Editing a minibinder against a bacterial YdhG-like domain-containing protein

Target sequence: MNIINQFIKDKIKEEHQPIFLKFRSLIKAKFPTLKEEMRGGTEKYYGVPVYRHNRIIISVSPTLKGITFSFTDGKQFEDKYKLLEGVGKKSLNLRLSDPKDYKDEILEYYILQAIELDNK

Starting binder, 94 residues: MKTLKEIIEEGLEKSEAKEDFVEAYKIYKKLGDKAKGVASRDDIISLAAHHVFDNFIEDDFEEPLTDKQENKKIKKAQEVLDKDFDEIFEKLAQ

The two are predicted to dock like this:
């Protein structure tokens, strides 16, 4: 059994699952060199999906109200959509609650910057 | 010098996800062991640890952490959150 598929089934509210499923499809179609991994996790506490170029550049966390995409270098992004939030020194988060707000174009814009910064 | 518990408490208080964690905690307190998914006790602990790690703990390092270092820091955050769960989240919910 795929550990990511089990994570989706067990840990993401059904109404939010389409957000992560669309994101995974985008990664597979346009960013196939990113490695999909689970970070952390013990017998008691589950890990979360992460995406690696050279280092982990994206982590994905379900929340009560949606899905959070955390971008490790997000403070360095240009943010034309003005969707990034956060108070970290380096990271910023994209929070999506309604699957209708998910757009491949928006995620591609941030993912490309994450990869470019990780190449430096 | 701040303890790990203080870092976690301050990180959750400042977070854009603060109200998600507070609402999840309130659901857990109402439902107990019947709380599911992101409102279960263990999921609240795990998600809060990853959130604080991503936004507040990782930031102190110029070089990337190894996977082992990351997992250790996340595990320690989970242990603190588990030990002082009600105290941390009751304070956050105030």
């Amino acid at each position: 059994m795929n550990i990511i598929n089990q994570f989706i089934k067990d840990k993401i509210k059904e109404e939010h699952q389409p957000i992560f499923l669309k994101f995974r499809s985008l990664i597979k179609a346009k960013f196939p060199t990113l490695k999909e991994e689970m970070r952390g996790g013990t017998e008691k506490y589950y890990g979360v999906p992460v995406y690696r170029h050279n280092r982990i550049i994206i982590s994905v966390s379900p929340t009560l109200k949606g899905i959070t995409f955390s971008f490790t270098d997000g403070k360095q992004f240009e943010d034309k959509y003005k969707l990034l939030e956060g108070v970290g020194k380096k990271s910023l988060n994209l929070r999506l609650s309604d699957p209708k707000d998910y757009k491949d174009e928006i995620l591609e814009y941030y993912i490309l910057q994450a990869i470019e910064l990780d190449n430096k | 010098m701040k303890t790990l518990k203080e870092i976690i408490e301050e990180g959750l208080e400042k977070s854009e996800a603060k109200e998600d964690f507070v609402e999840a905690y309130k659901i857990y307190k109402k439902l107990g062991d019947k709380a599911k998914g992101v409102a279960s006790r263990d999921d609240i602990i795990s998600l809060a640890a990853h959130h604080v790690f991503d936004n507040f703990i990782e930031d102190d390092f110029e070089e990337p952490l190894t996977d082992k270092q990351e997992n250790k820091k996340i595990k320690k955050a989970q242990e603190v959150l588990d030990k002082d769960f009600d105290e941390i989240f009751e304070k956050l919910a105030q």

The site spans strands and loops of the target. The binder's third helix runs from target Tyr45 and Tyr46, past target Arg39, to the loop bearing target Lys89 and Lys90. Its second helix meets target Leu64 and Lys65, while its fourth lies along target Arg39 and Tyr45.

All structures and changes in binding described here are computed, with nothing measured. Each step is compared with the reference, the best design so far, initially the starting binder. Edited residues belong to the binder, and their partners to the target.

What happens with Asp43 to Leu, Asp59 to Tyr and Gln78 to Leu? Asp43 forms a salt bridge with target Lys11, Asp59 hydrogen-bonds to the backbone of target Lys89 and Lys90, and Gln78 rests on target Tyr45.

Predicted binding is about the same, so the reference stays. The new side chains touch target Lys11, Lys89 and Tyr45 respectively, and these contacts may offset the lost polar bonds.

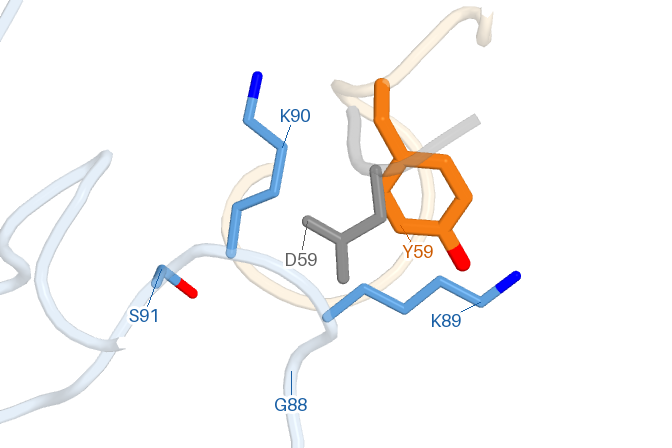
Asp59 to Tyr beside target Lys89 and Lys90, with the old side chain gray, the new one orange and target residues blue. Only one of the repeated predictions is pictured each time, with dashes for its possible hydrogen bonds; the text goes by what most predictions agree on, which may be fewer bonds.

Does Phe56 to Tyr matter, where a third-helix ring lies against target Val87?

It leaves predicted binding essentially unchanged and is not kept. Tyrosine makes the same contact, and its hydroxyl apparently finds no partner.

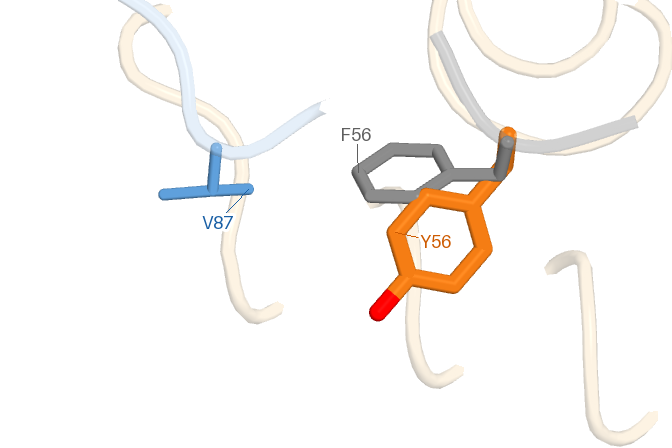
Phe56 to Tyr beside target Val87.

What follows from Asp59 to Glu, Phe61 to Leu and Glu62 to Ala? Around the end of the third helix, Asp59 and the Phe61 backbone hydrogen-bond to the target's lysine-bearing loop, while Glu62 grazes target Lys90.

Predicted binding holds level, and the reference stands. Those hydrogen bonds disappear, though Glu59 still touches target Lys89, suggesting that this edge tolerates a looser fit.

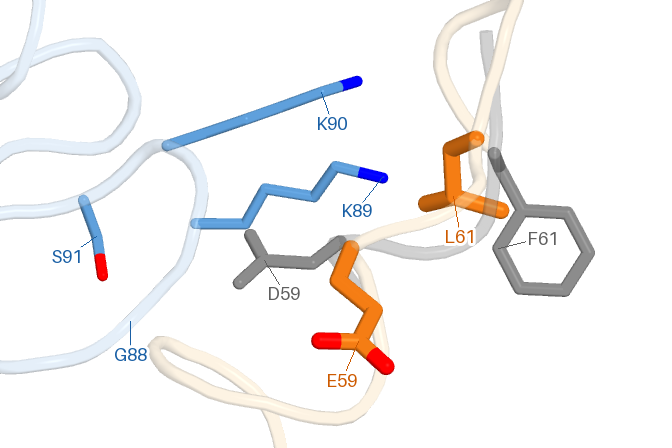
Asp59 to Glu and Phe61 to Leu near target Lys89 and Lys90.

How does Lys14 to Leu fare, at a first-helix position that only brushes target Val87?

There is no real change in predicted binding, and the edit is dropped. Leucine also scarcely reaches the valine, probably burying little surface.

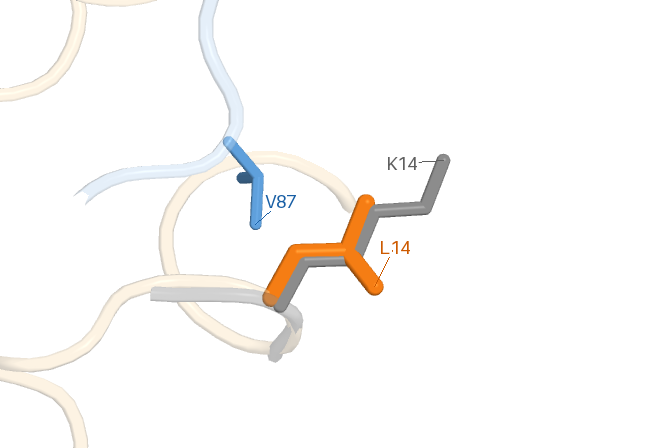
Lys14 to Leu near target Val87.

Leu47, in the third helix, sits against target Pro62. What does Leu47 to Ile do?

Predicted binding stays much the same, so leucine remains. Isoleucine keeps the proline contact and adds target Tyr46, showing that an extra contact need not bring a gain.

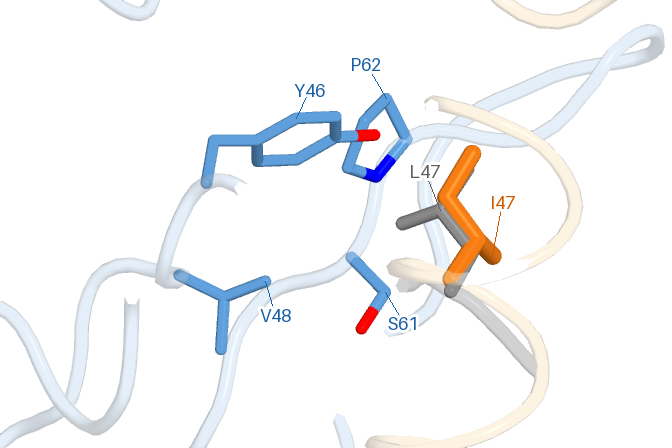
Leu47 to Ile among target Tyr46, Val48, Ser61 and Pro62.

What about Glu23 to Trp, Leu47 to Tyr and Asp54 to Glu? Glu23 touches target Leu64 and pairs with target Lys65, Leu47 meets target Pro62, and Asp54 bonds to target Arg39 and Ser59.

The set makes little difference to predicted binding and is left behind. The aromatic rings retain the nonpolar contacts, although position 23 loses its salt bridge. Glu54 preserves its salt bridge and hydrogen bond, so charge may matter more than length there.

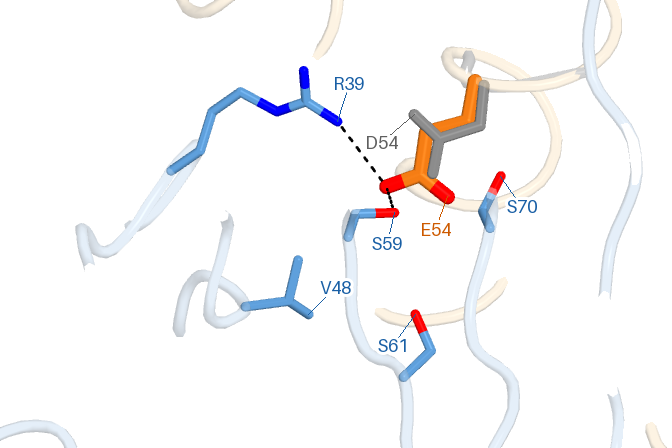
Asp54 to Glu near target Arg39 and Ser59.

Ser46, in the third helix, touches target Tyr46 and hydrogen-bonds to its backbone. What comes of Ser46 to Thr?

Predicted binding is stronger, and this design becomes the reference. Threonine still lies against the tyrosine but loses the hydrogen bond. Its extra methyl group may fit the aromatic surface more snugly, though the contacts alone do not explain the gain.

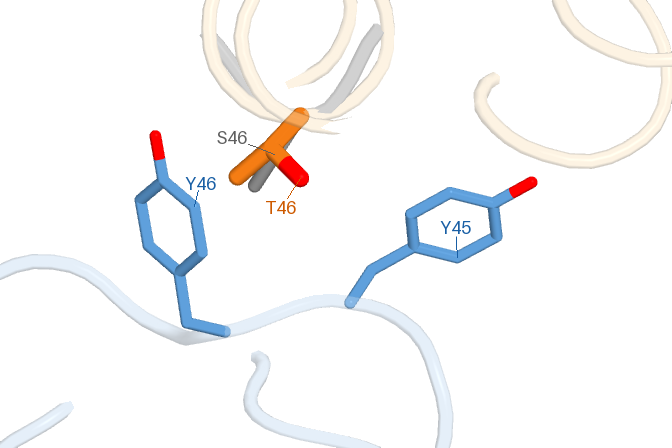
Ser46 to Thr beside target Tyr45 and Tyr46.

What is the effect of Glu23 to Ala, given that this second-helix glutamate touches target Leu64 and pairs with target Lys65?

Predicted binding hardly moves, and the reference is retained. Alanine gives up the salt bridge and most of the leucine contact. The pair may be worth little because water competes for both charges.

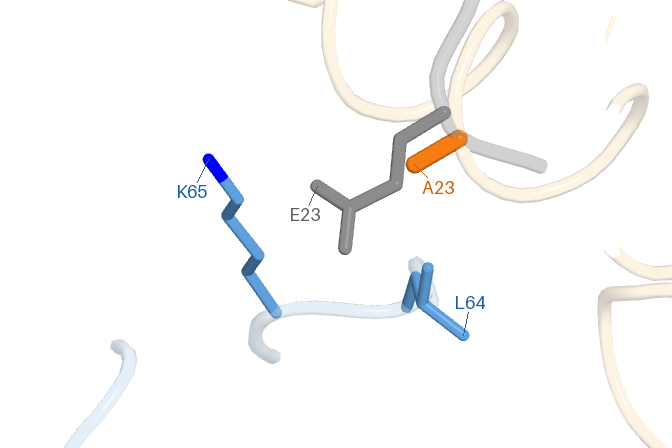
Glu23 to Ala near target Leu64 and Lys65.

How do Glu23 to Tyr, His50 to Glu and Asp54 to Lys fare together? Glu23 pairs with target Lys65. Midway along the third helix, His50 hydrogen-bonds to target Arg39, and Asp54 forms a salt bridge with it.

Predicted binding is far weaker, and the edits are rejected. Tyr23 touches target Leu64 and Glu50 pairs with the arginine, but Lys54 brings a positive charge beside that arginine while bonding to target Thr72. This reversal at position 54 is the likeliest cause, though it is not tested alone.

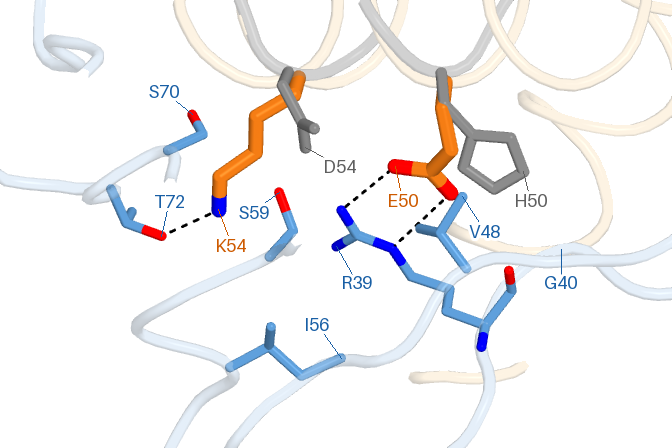
Asp54 to Lys and His50 to Glu around target Arg39, Val48 and Thr72.

Asp42, early in the third helix, leans on target Tyr45. Does Asp42 to Leu change anything?

Predicted binding is about equal, so the edit is set aside. Leucine reaches both target Tyr45 and Tyr46, but the wider nonpolar contact seems insufficient by itself.

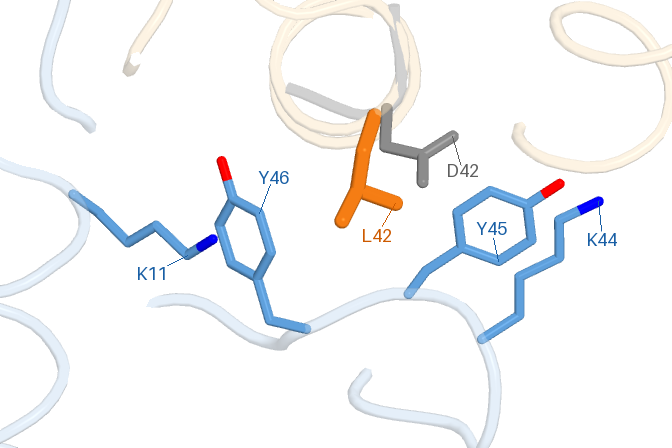
Asp42 to Leu beside target Tyr45 and Tyr46.

What results from Ala24 to Ser, Phe53 to Glu and Glu58 to Thr? Phe53 lies against target Arg39, while Ala24 and Glu58 skim target Leu64 and Thr72 respectively.

The reference stays, with predicted binding little altered. Ser24 remains marginal, Thr58 has no lasting contact, and Glu53 hardly reaches the arginine. Binder Glu70 now touches that arginine, perhaps compensating.

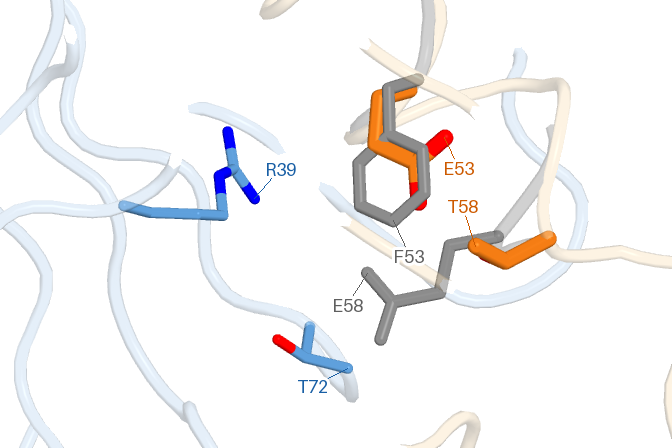
Phe53 to Glu and Glu58 to Thr near target Arg39 and Thr72.

What happens with Asp42 to Ala, Leu47 to Met and Asp82 to Tyr? The first two touch target Tyr45 and Pro62. Asp82, in the fourth helix, pairs with target Lys44 and hydrogen-bonds to target Tyr45.

Weaker predicted binding rules this set out. Ala42 keeps its contact and Met47 adds target Val48 and Ser61, but Tyr82 merely rests against the lysine. Losing both polar bonds of Asp82 is a plausible cause, although the other edits may contribute.

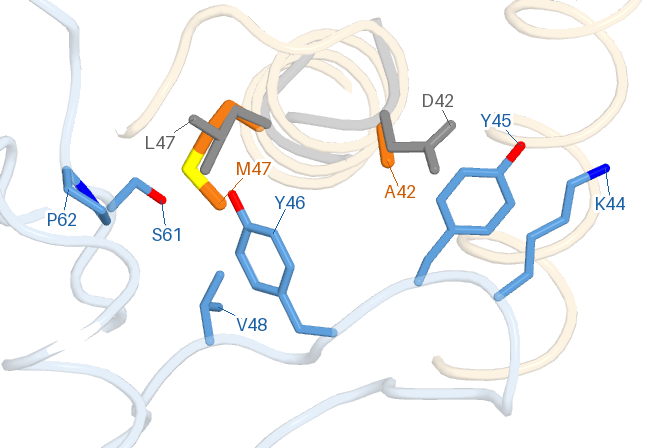
Leu47 to Met and Asp42 to Ala near target Tyr45, Val48 and Pro62.

How does Glu23 to Lys fare, given the glutamate's salt bridge with target Lys65?

Predicted binding is roughly unchanged, and glutamate stays. The two lysines touch despite their like charges, while binder Ala24 settles against target Leu64. As with alanine, the result suggests that charge matters little here.

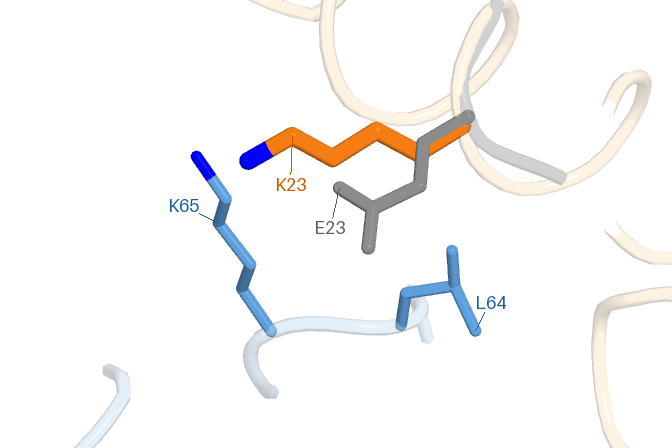
Glu23 to Lys near target Leu64 and Lys65.

What do Ile27 to Leu, Glu58 to Asp and Asn71 to Gln do? Ile27 contacts target Leu64, Glu58 brushes target Thr72, and Asn71 hydrogen-bonds to the backbone of target Gly40.

They leave predicted binding about where it is and are not adopted. Gln71 adds a bond to the backbone of target Gly41, while Leu27 and Asp58 draw away from their partners. Small gains and losses may cancel.

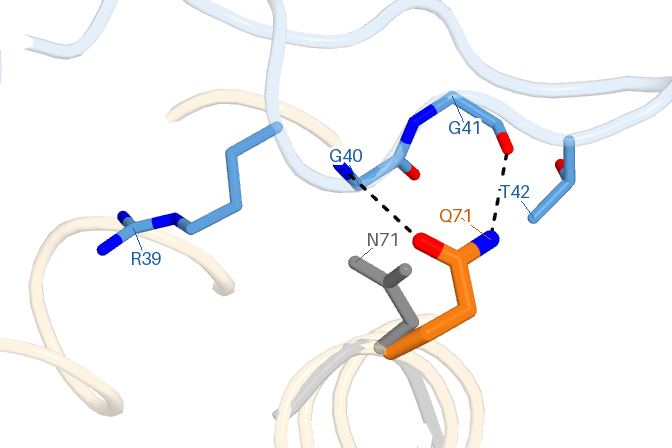
Asn71 to Gln beside target Gly40 and Gly41.

What follows from Ile27 to Glu, Asp42 to Ser and Gln78 to Met? Ile27 meets target Leu64 from the second helix, and the other two touch target Tyr45.

Predicted binding weakens, so the reference holds. Ser42 and Met78 keep the tyrosine contact, while Glu27 scarcely reaches the leucine. A charge may suit that nonpolar spot poorly, but Leu27 loosens the same contact without evident cost, so the cause is uncertain.

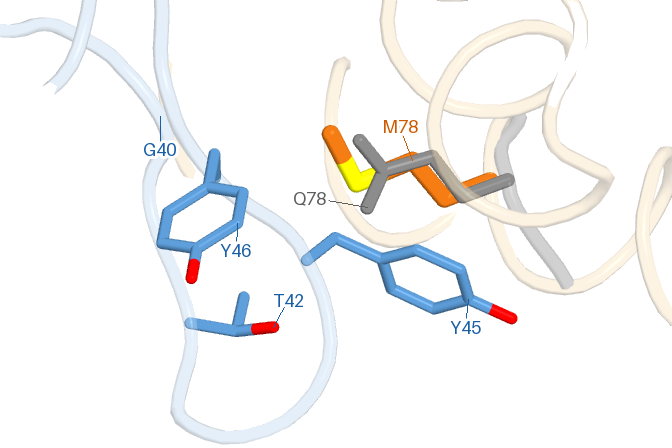
Gln78 to Met near target Gly40 and Tyr45.

Does Phe61 to Leu matter alone, when this loop residue bonds through its backbone to target Lys90?

No appreciable shift in predicted binding follows, and phenylalanine stays. Leucine keeps the bond, presumably because a backbone interaction needs no aromatic ring.

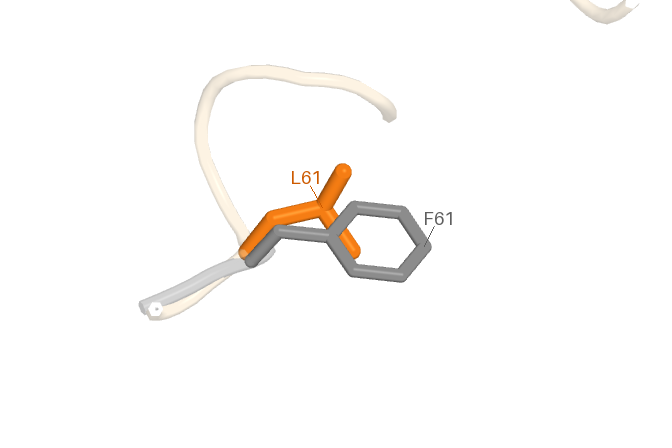
Phe61 to Leu, with no target residue close enough to be drawn.

What comes of Asp42 to Leu, His50 to Gln and Glu58 to Lys? Asp42 touches target Tyr45, His50 bonds to target Arg39 and touches target Val48, and Glu58 grazes target Thr72.

Together they give stronger predicted binding, and all three enter the reference. Leu42 spans target Tyr45 and Tyr46. Gln50 keeps the valine contact and bonds to both the backbone and side chain of target Arg39, which also pairs with binder Glu70. Lys58 hydrogen-bonds to target Thr72 despite the nearby arginine. Since Leu42 alone is neutral, the new polar bonds may explain the gain, but no single edit can be credited.

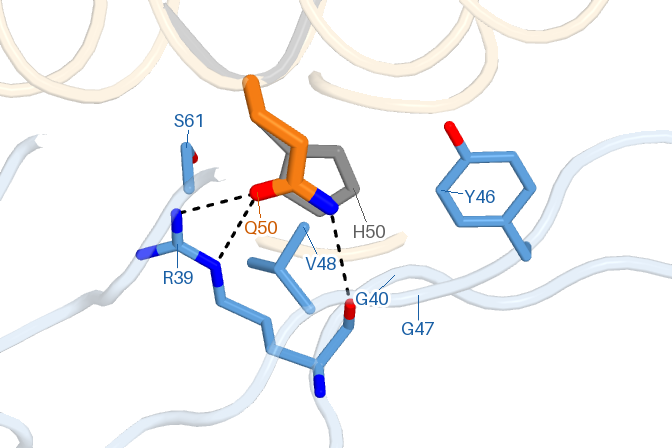
His50 to Gln beside target Arg39 and Val48.

What about Ile45 to Leu, Leu47 to Glu and Glu62 to Ile? Ile45 rests on target Tyr45 and Leu47 on target Pro62, while Glu62 skims target Lys90.

Binding is predicted to be weaker, and the set is discarded. Positions 45 and 62 keep similar contacts, while Glu47 stays against the proline and hydrogen-bonds to target Tyr46 and Ser61. Those bonds may not repay the cost of stripping water from a carboxylate, though this edit is not isolated.

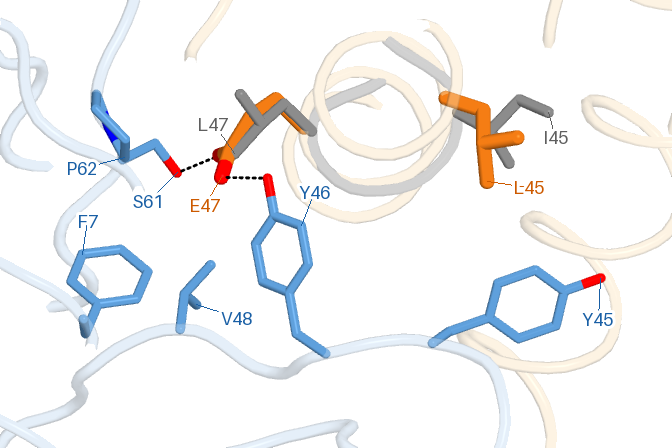
Leu47 to Glu and Ile45 to Leu among target Tyr45, Tyr46, Ser61 and Pro62.

His51, in the third helix, makes only glancing contact with target Asn93. What does His51 to Gln do?

Predicted binding remains comparable, and the reference stands. Glutamine merely brushes target Ser61, Thr63 and Thr68, probably too lightly to matter.

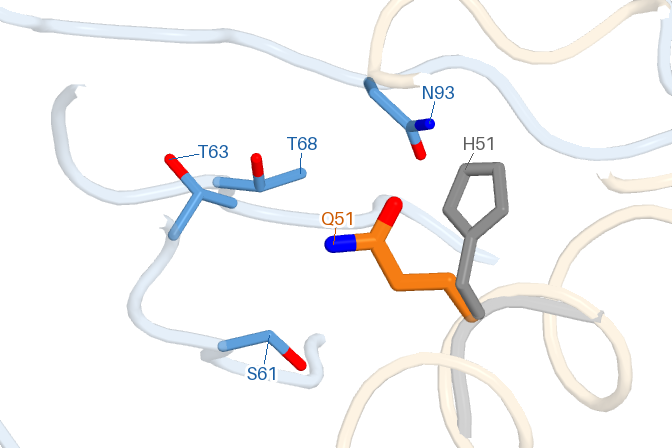
His51 to Gln near target Ser61, Thr63, Thr68 and Asn93.

The best design carries Asp42 to Leu, Ser46 to Thr, His50 to Gln and Glu58 to Lys. Its predicted binding is far stronger than the starting binder's, and its interface is modelled with confidence.

Final sequence: MKTLKEIIEEGLEKSEAKEDFVEAYKIYKKLGDKAKGVASRLDIITLAAQHVFDNFIKDDFEEPLTDKQENKKIKKAQEVLDKDFDEIFEKLAQ

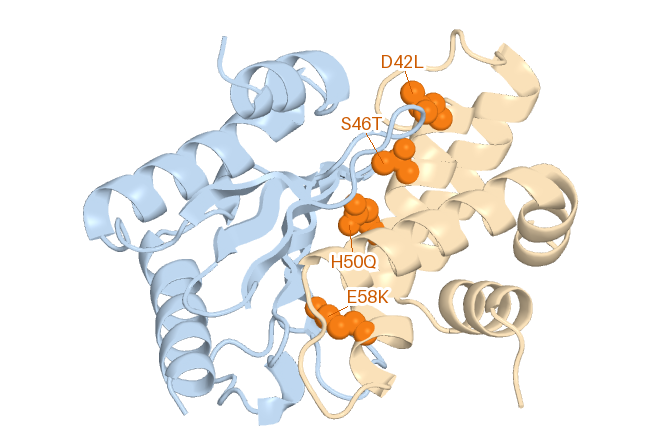
The whole final complex, with the target pale blue, the binder pale orange and the changed side chains as orange spheres.

The predictions favor an interface carried by the binder's third helix. Against target Tyr45 and Tyr46, they prefer threonine to serine at binder position 46, the only gain traced to one edit, and accept leucine at 42. Around target Arg39 and Thr72, they favor an acid at 54, with hydrogen-bonding Gln50 and Lys58 supported only as a group with Leu42. They also favor keeping nonpolar side chains at 47 and 27, facing target Pro62 and Leu64, and Asp82 beside target Lys44 and Tyr45.

The changes to avoid, all inferred from combined edits, are a positive charge at 54, an acid at 47 or possibly 27, and loss of the acid at 82. Binder positions 14, 23, 51, 56 and 61 tolerate the single edits tried but offer no predicted gain.